Researcher: What surface of the target does the binder cover?

Modeller: The target is the plasmid stabilization system protein from Planctomycetota, and the binder is a nanobody. It covers a largely helical face, with greasy leucines and alanines in the middle and charged residues around them, plus one exposed stretch of strand. All three binder loops take part. Every structure and every verdict here comes from a prediction model; no assay stands behind any of it.

Researcher: These are the two chains, numbered straight along each sequence rather than by an antibody scheme.
Target sequence: MNYQVRVLAKARRDLESILRYIALKSPAGAARLLGRFQAEMKRLEREPYASAVAPEADEVGEEVRHALFRTRAGRTYRAIFVIVGEEVRILRVRGSGQPPVRDWELKE
Starting nanobody, the first reference: QVQLVESGGGLVQPGGSLRLSCAASGFTGLIFYMGWYRQAPGKQRELVARFVLSDSTDYADSVKGRFTISGDNAKNTVYLQMNSLKPEDTAVYYCNAMDAFNDNGRIGPDYWGQGTQVTVSS

A model of the two together, with the target as the first chain:
């Protein structure tokens, strides 16, 4: 029941960009969003299959899932991941409403 | 390995000033925030002031206008200038930093210094 969650390099950069944007106007808001992301990663350690299959799965041909997290203001973000054995690998992080991540953006 | 070293605490009269410093070493990832928390006897540890992503500052309401955080967490040293000190500011002050992404897919833990005592008494 215990998965190891790994946040891969592209996902780290995605999240950093999002947090920097928010922090320009609300340092506390950026800190809250990071806390929500942390809580969701802890949930994925236990229940990664509770997250839905992501729209990206069709193009990639793999079971790509997404975990949703958001601030109190209601803005939603998606951590896009795959499950490989006992690992949950976070590939990308996107704002809700952005176009699906292309298969070449999920590699590396 | 991450190390945080505080200095500058002490005993001061109400209305006085102190300057705390924190030197950090060993960070290898993105430092999400770096700054200061404090804990008074019998109370929970609370945020005082911090840089968030080196571009932004976040202050507790109780210290705004009196305390100023300076330095640059990218240069691994931050300072807290504390002016107009009140007895209510008496606490152990902890340097705190968070590496947003360390190893093994976990968001990094918070790192804490040993703390430096600030006592404001008449």

Researcher: Begin in CDR3. F101 packs against the target's V7, R12 and L15, and R106 forms a salt bridge with the target's E45. What does the double mutant F101D, R106H do?

Modeller: It is expected to hurt, so the reference stays. Neither new side chain settles into a reliable position, so only the old contacts can be read. One likely reason is that aspartate puts a charge where an aromatic ring had covered the target's V7 and L15. The two edits come together, so their shares of the loss are unknown.

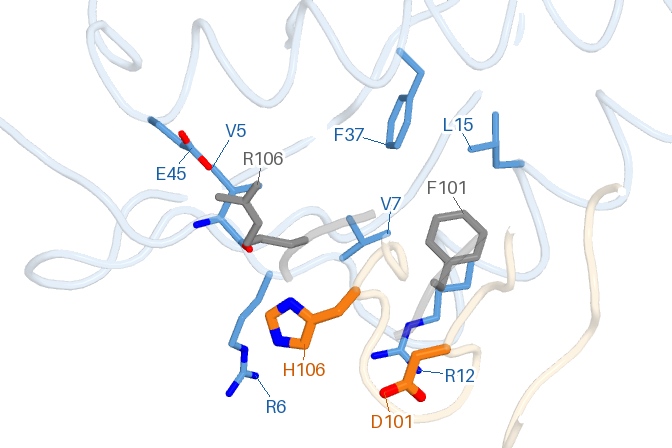
F101D and R106H laid onto the earlier design's pose near the target's V7, R12, L15 and E45, with old side chains gray, new ones orange and target residues blue. Throughout, dashed lines are the polar contacts of just the one model drawn; the description keeps to bonds found in a majority of the models.

Researcher: T57 in CDR2 sits at the rim, only grazing the target's P27. What about T57F?

Modeller: Predicted binding is about the same, and the edit is not carried forward. F57 finds no lasting contact with the target. A larger ring probably adds little where there is no surface for it to cover.

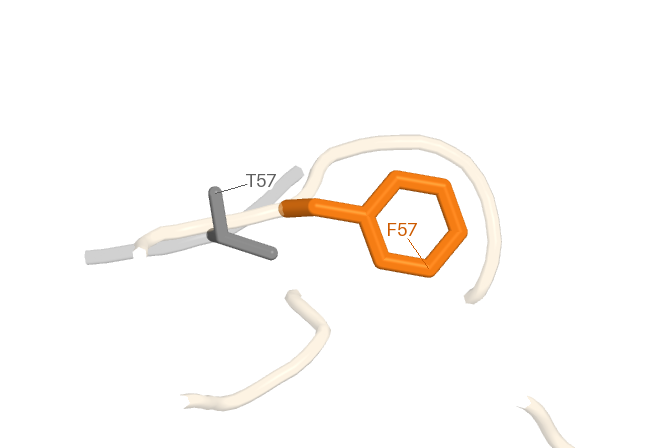
T57F in CDR2, with no target residue close enough to be drawn.

Researcher: V52, also in CDR2, packs against the target's P27. Does V52Y change that?

Modeller: Predicted binding is weaker, and V52 stays. The model gives Y52 no dependable placement, so its new contacts are unknown. Tyrosine is much bulkier than valine, and size may be the problem beside P27.

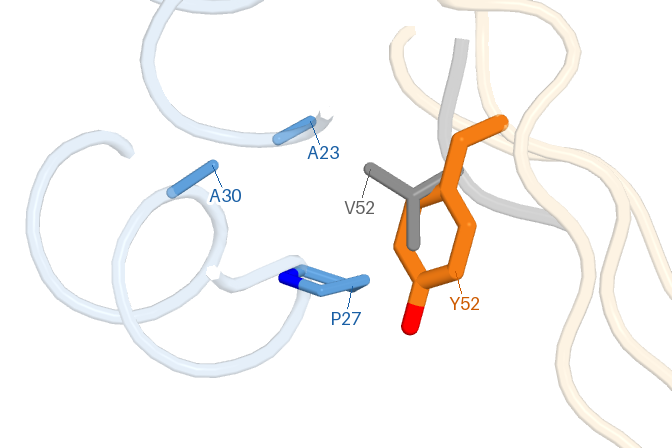
V52Y near the target's A23, P27 and A30.

Researcher: Next in CDR2 is L53. Its side chain lies on the target's L19 and R20, and its backbone hydrogen-bonds to R20. What does L53M do?

Modeller: This edit is expected to help, and the mutant becomes the reference. M53 still covers the target's L19 and R20 and now touches E16 and A23 too. There are costs: the backbone bond to R20 goes, as do D55's salt bridge with R20 and F32's contact with A31. The longer, flexible methionine plausibly makes up for them by spreading over more of the helix.

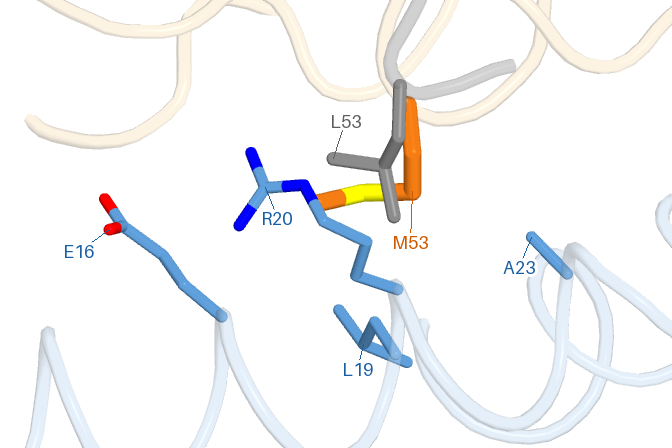
L53M against the target's E16, L19, R20 and A23.

Researcher: With M53 in place, consider Y33 in CDR1, which packs on the target's L34. What does Y33F do?

Modeller: It is expected to hurt, so Y33 stays. The edit removes only a hydroxyl, and Y33 shows no hydrogen bond to the target that would be lost. F33 has no trustworthy pose either, so the contacts don't explain this result.

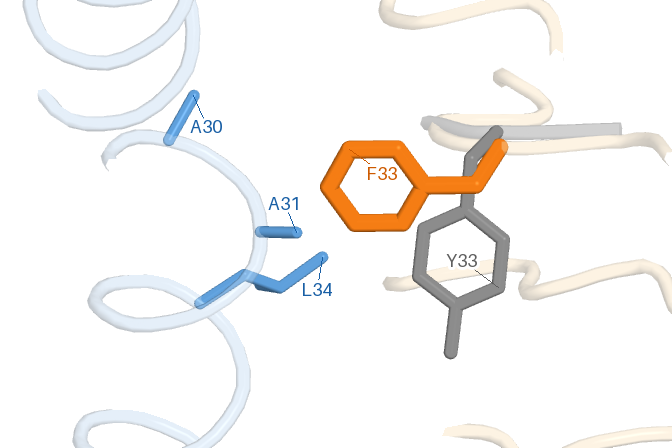
Y33F near the target's A30, A31 and L34.

Researcher: Now a pair: M53D in CDR2 and G105Q in CDR3. G105 pairs backbone to backbone with the target's V7.

Modeller: Predicted binding is far weaker, and neither edit is kept. Both new residues are poorly placed in the model. M53 had been covering the target's E16, L19, R20 and A23, and a short, charged aspartate probably suits the greasy part of that patch badly. How much G105Q contributes can't be separated.

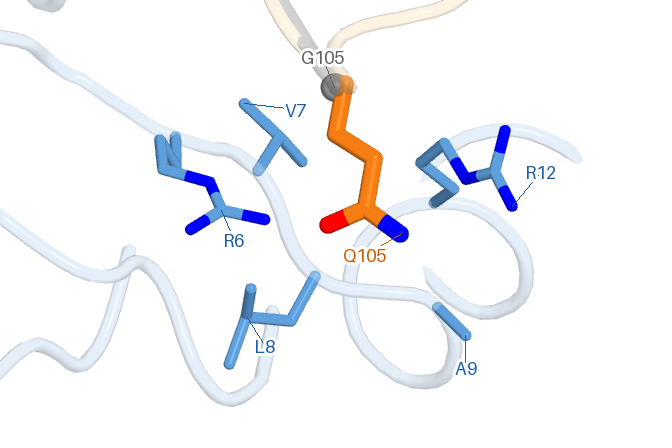
G105Q near the target's R6, V7 and R12.

Researcher: Another pair: L30S in CDR1, where L30 packs on the target's E16, and S56I in CDR2. S56 touches the target's A23 and P27, and its side chain hydrogen-bonds to the backbone of A23.

Modeller: Predicted binding is stronger, and both edits enter the reference. S30 hardly reaches E16. I56 gives up the hydrogen bond but packs on the target's A23, L24 and P27. Elsewhere, D55 regains its salt bridge with R20, F32 gains A30 and F101 regains L15, while M53 loses A23. Isoleucine's greasy side chain plausibly suits this nonpolar patch, though the pair shares the credit.

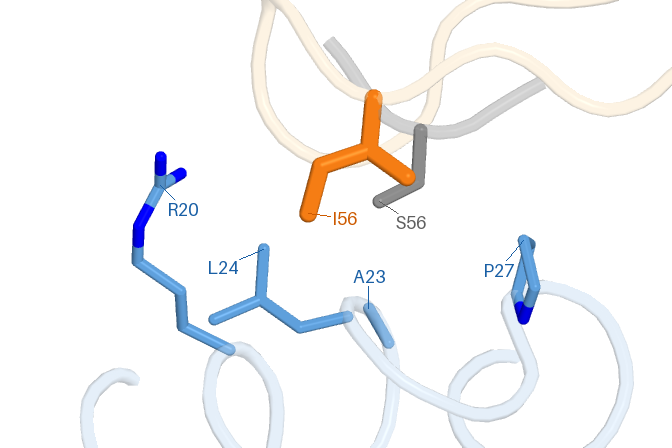
S56I against the target's A23, L24 and P27.

Researcher: What follows from R50E with D55E, both in CDR2? R50 lies lightly near the target's P27, A28 and A31, and D55 holds the salt bridge with R20.

Modeller: A large loss is predicted, and the reference is unchanged. Neither glutamate has a clear pose. R50E reverses a charge while D55E keeps one, so the reversal may matter more, but this mutant alone can't show that.

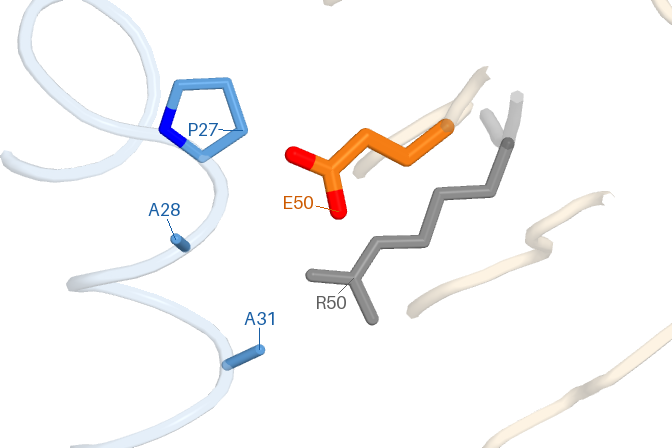
R50E near the target's P27, A28 and A31.

Researcher: F32 in CDR1 packs on the target's L19, A30, A31 and L34. Would a larger aromatic do, as in F32W?

Modeller: Predicted binding is weaker, and F32 remains. W32 keeps L19 and L34 and adds L15 and E16, but loses A30 and A31. Other binder contacts go as well: V52 with P27, F101 with L15, and N104's backbone hydrogen bond to R6. The bigger ring system probably fits less well and disturbs its neighbors.

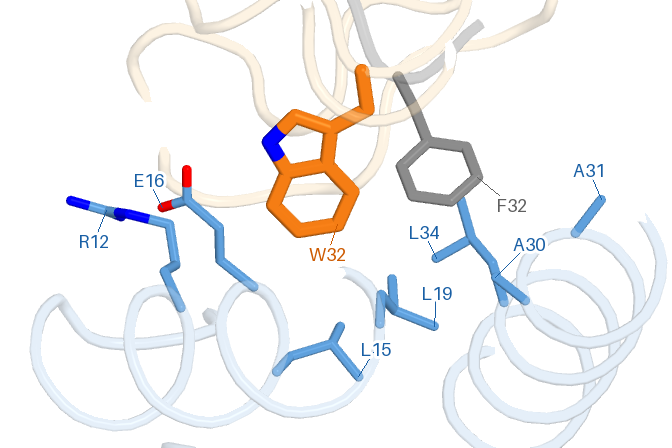
F32W among the target's L15, E16, L19, A30, A31 and L34.

Researcher: Take Y33R with I107Y. Y33 now packs on the target's A31, and I107 in CDR3 packs on F37, Q38 and M41.

Modeller: The pair is expected to hurt, and neither edit is kept. R33 only brushes A31. Y107 keeps Q38 and M41 and picks up K42, but leaves F37. V52's contact with P27 and N104's backbone bond to R6 also disappear. A charged arginine beside an alanine is a plausible weak point, but the two edits can't be told apart.

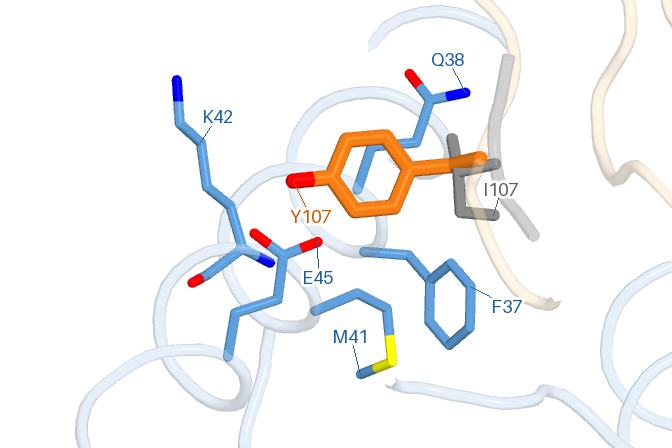
I107Y near the target's F37, Q38, M41 and K42.

Researcher: Back to F101, which now packs on the target's V7, R12, L15 and F37. Can methionine replace the ring, as in F101M?

Modeller: No gain is seen here; predicted binding is weaker and F101 stays. M101 holds on to V7 and R12 but loses L15 and F37, and N104's backbone bond to R6 goes too. A slimmer, non-aromatic side chain probably fills this site less fully.

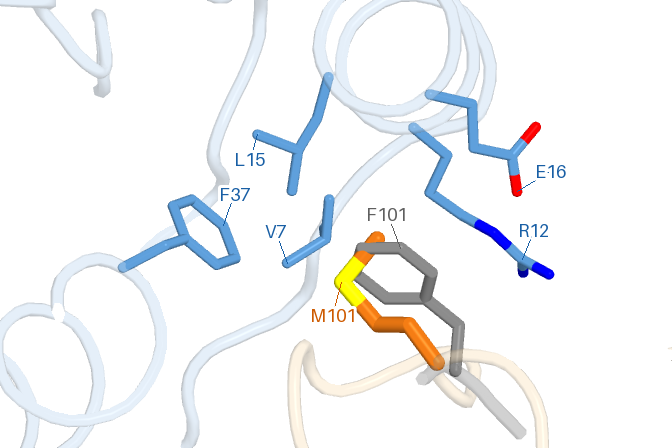
F101M against the target's V7, R12, L15 and F37.

Researcher: What about swapping two isoleucines for leucines, I56L and I107L?

Modeller: Predicted binding barely moves, so the reference is kept. L56 still packs on the target's A23 and L24 but loses P27, while L107 keeps all of I107's contacts. D58 gains A28. Leucine and isoleucine are alike in size and greasiness, which fits the small effect.

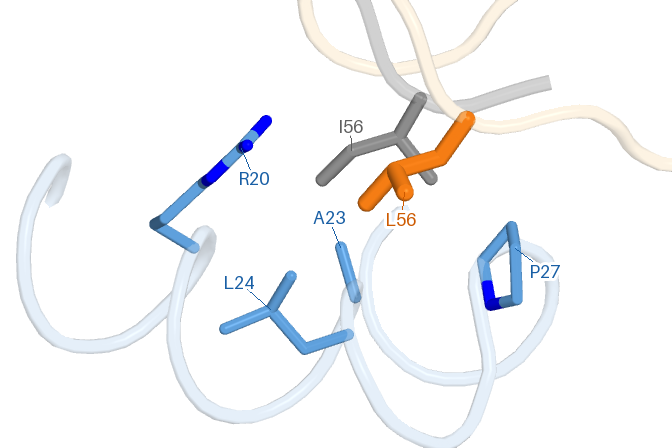
I56L near the target's A23, L24 and P27.

Researcher: D55E has appeared only alongside R50E. What does it do alone?

Modeller: It is expected to hurt, and D55 stays. E55 still forms the salt bridge with the target's R20, and R106 even gains contact with Q4, so the contacts don't account for the loss. The longer side chain may be a poorer fit. Against this same reference the pair with R50E fares far worse, which suggests that R50E adds harm of its own.

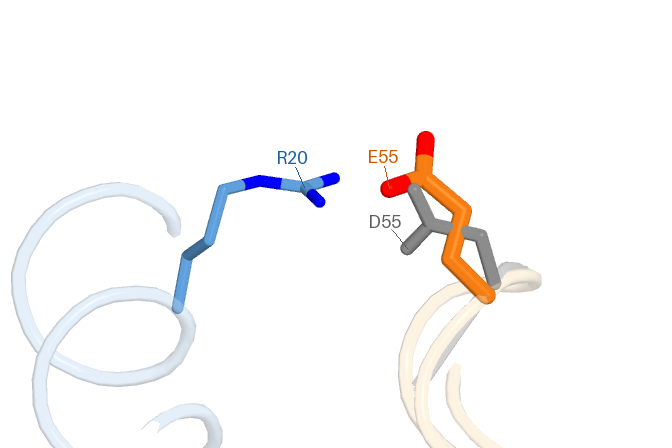
D55E facing the target's R20.

Researcher: Now Y33S with A100M. Y33 packs on the target's A31, and A100 in CDR3 only grazes L34.

Modeller: Predicted binding is stronger, and both edits join the reference. S33 makes no lasting contact, whereas M100 packs on the target's E16 and L34. S30 gains a hydrogen bond to E16, and I56 loses P27. The longer methionine plausibly supplies the new cover, but neither edit is tested alone.

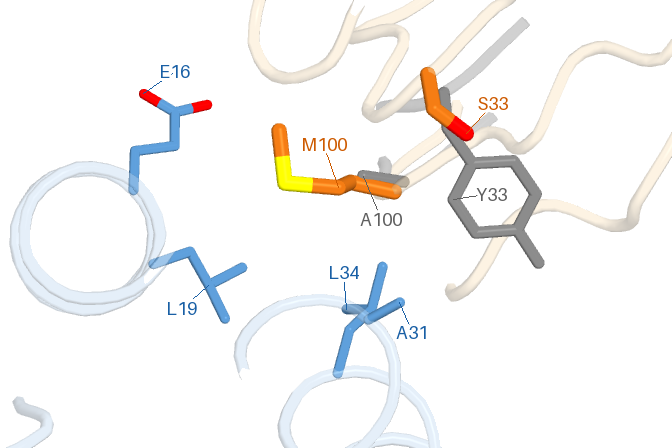
A100M and Y33S near the target's E16, L19, A31 and L34.

Researcher: N104 in CDR3 hydrogen-bonds to the target's R6. Does N104S break that?

Modeller: It doesn't, and predicted binding is about the same, so N104 stays. The binder's backbone makes this bond, which probably explains why a new side chain leaves it intact.

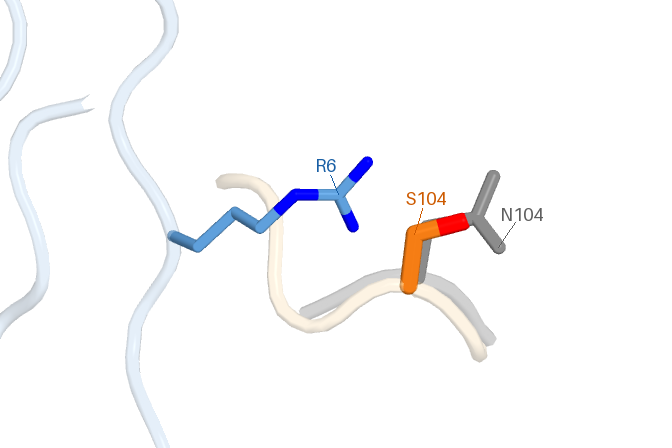
N104S near the target's R6.

Researcher: And G105S, where G105 pairs backbone to backbone with the target's V7?

Modeller: This edit is expected to help and is carried forward. The backbone bonds to V7 and, from N104, to R6 are both lost. In exchange S105 packs on the target's Q4, M100 gains L19 and F101 gains E16. The added side-chain contacts may outweigh the lost bonds, though the contacts alone don't settle it.

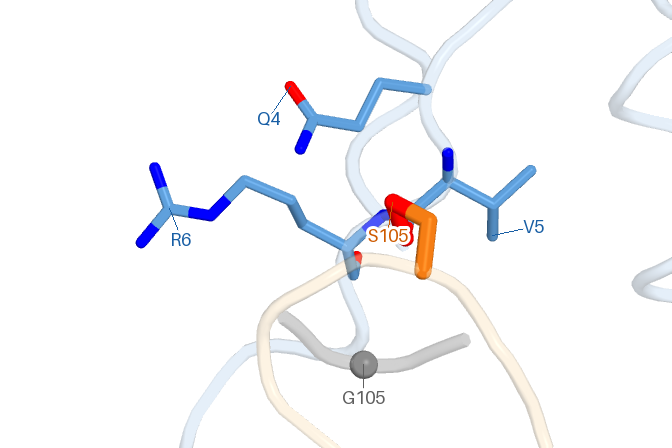
G105S near the target's Q4, V5 and R6, with the old binder laid onto the new pose.

Researcher: Which design is the best overall?

Modeller: It is this last reference, carrying L30S, Y33S, L53M, S56I, A100M and G105S. It is predicted to bind far better than the starting design, with moderate confidence in the modelled interface.
Final nanobody: QVQLVESGGGLVQPGGSLRLSCAASGFTGSIFSMGWYRQAPGKQRELVARFVMSDITDYADSVKGRFTISGDNAKNTVYLQMNSLKPEDTAVYYCNAMDMFNDNSRIGPDYWGQGTQVTVSS

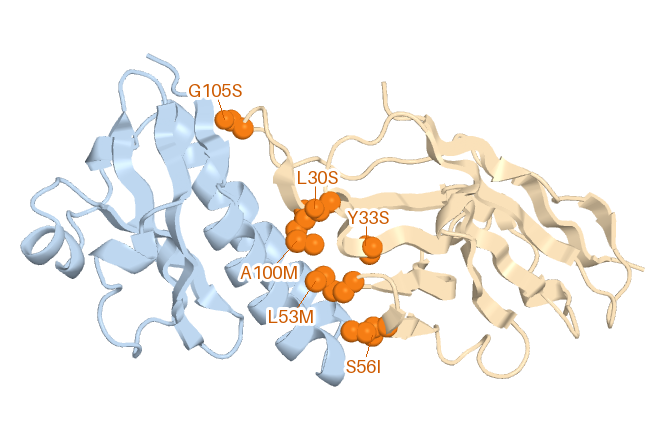
The whole final complex, with the target pale blue, the binder pale orange and the side chains that differ from the start as orange spheres.

Researcher: What does this target want from a binder?

Modeller: The predictions favor a greasy core with a few well-placed charges. On the binder, F32 and F101 carry much of it: phenylalanine outdoes tryptophan at 32 and methionine at 101. Position 53 favors methionine, lying along the target's E16, L19 and R20. Methionine at 100 looks useful over E16, L19 and L34, though it arrives with Y33S. Positions 56 and 107 suit aliphatic side chains, with leucine and isoleucine about equal when swapped together. D55 should stay aspartate, opposite the target's R20.

Researcher: And what should a designer avoid?

Modeller: Avoid tyrosine at 52, and be wary of acidic residues at 50, 53 and 101, which appear only in losing pairs. Position 33 is less clear: phenylalanine alone hurts, arginine sits in a losing pair and serine in a winning one. At 105 serine is favored, while glutamine is seen only beside the harmful-looking M53D. Positions 57 and 104 tolerate the edits tried, so they offer little to gain so far. Finally, a retained salt bridge does not guarantee a good prediction, as D55E shows, and a lost backbone bond does not rule one out, as G105S shows.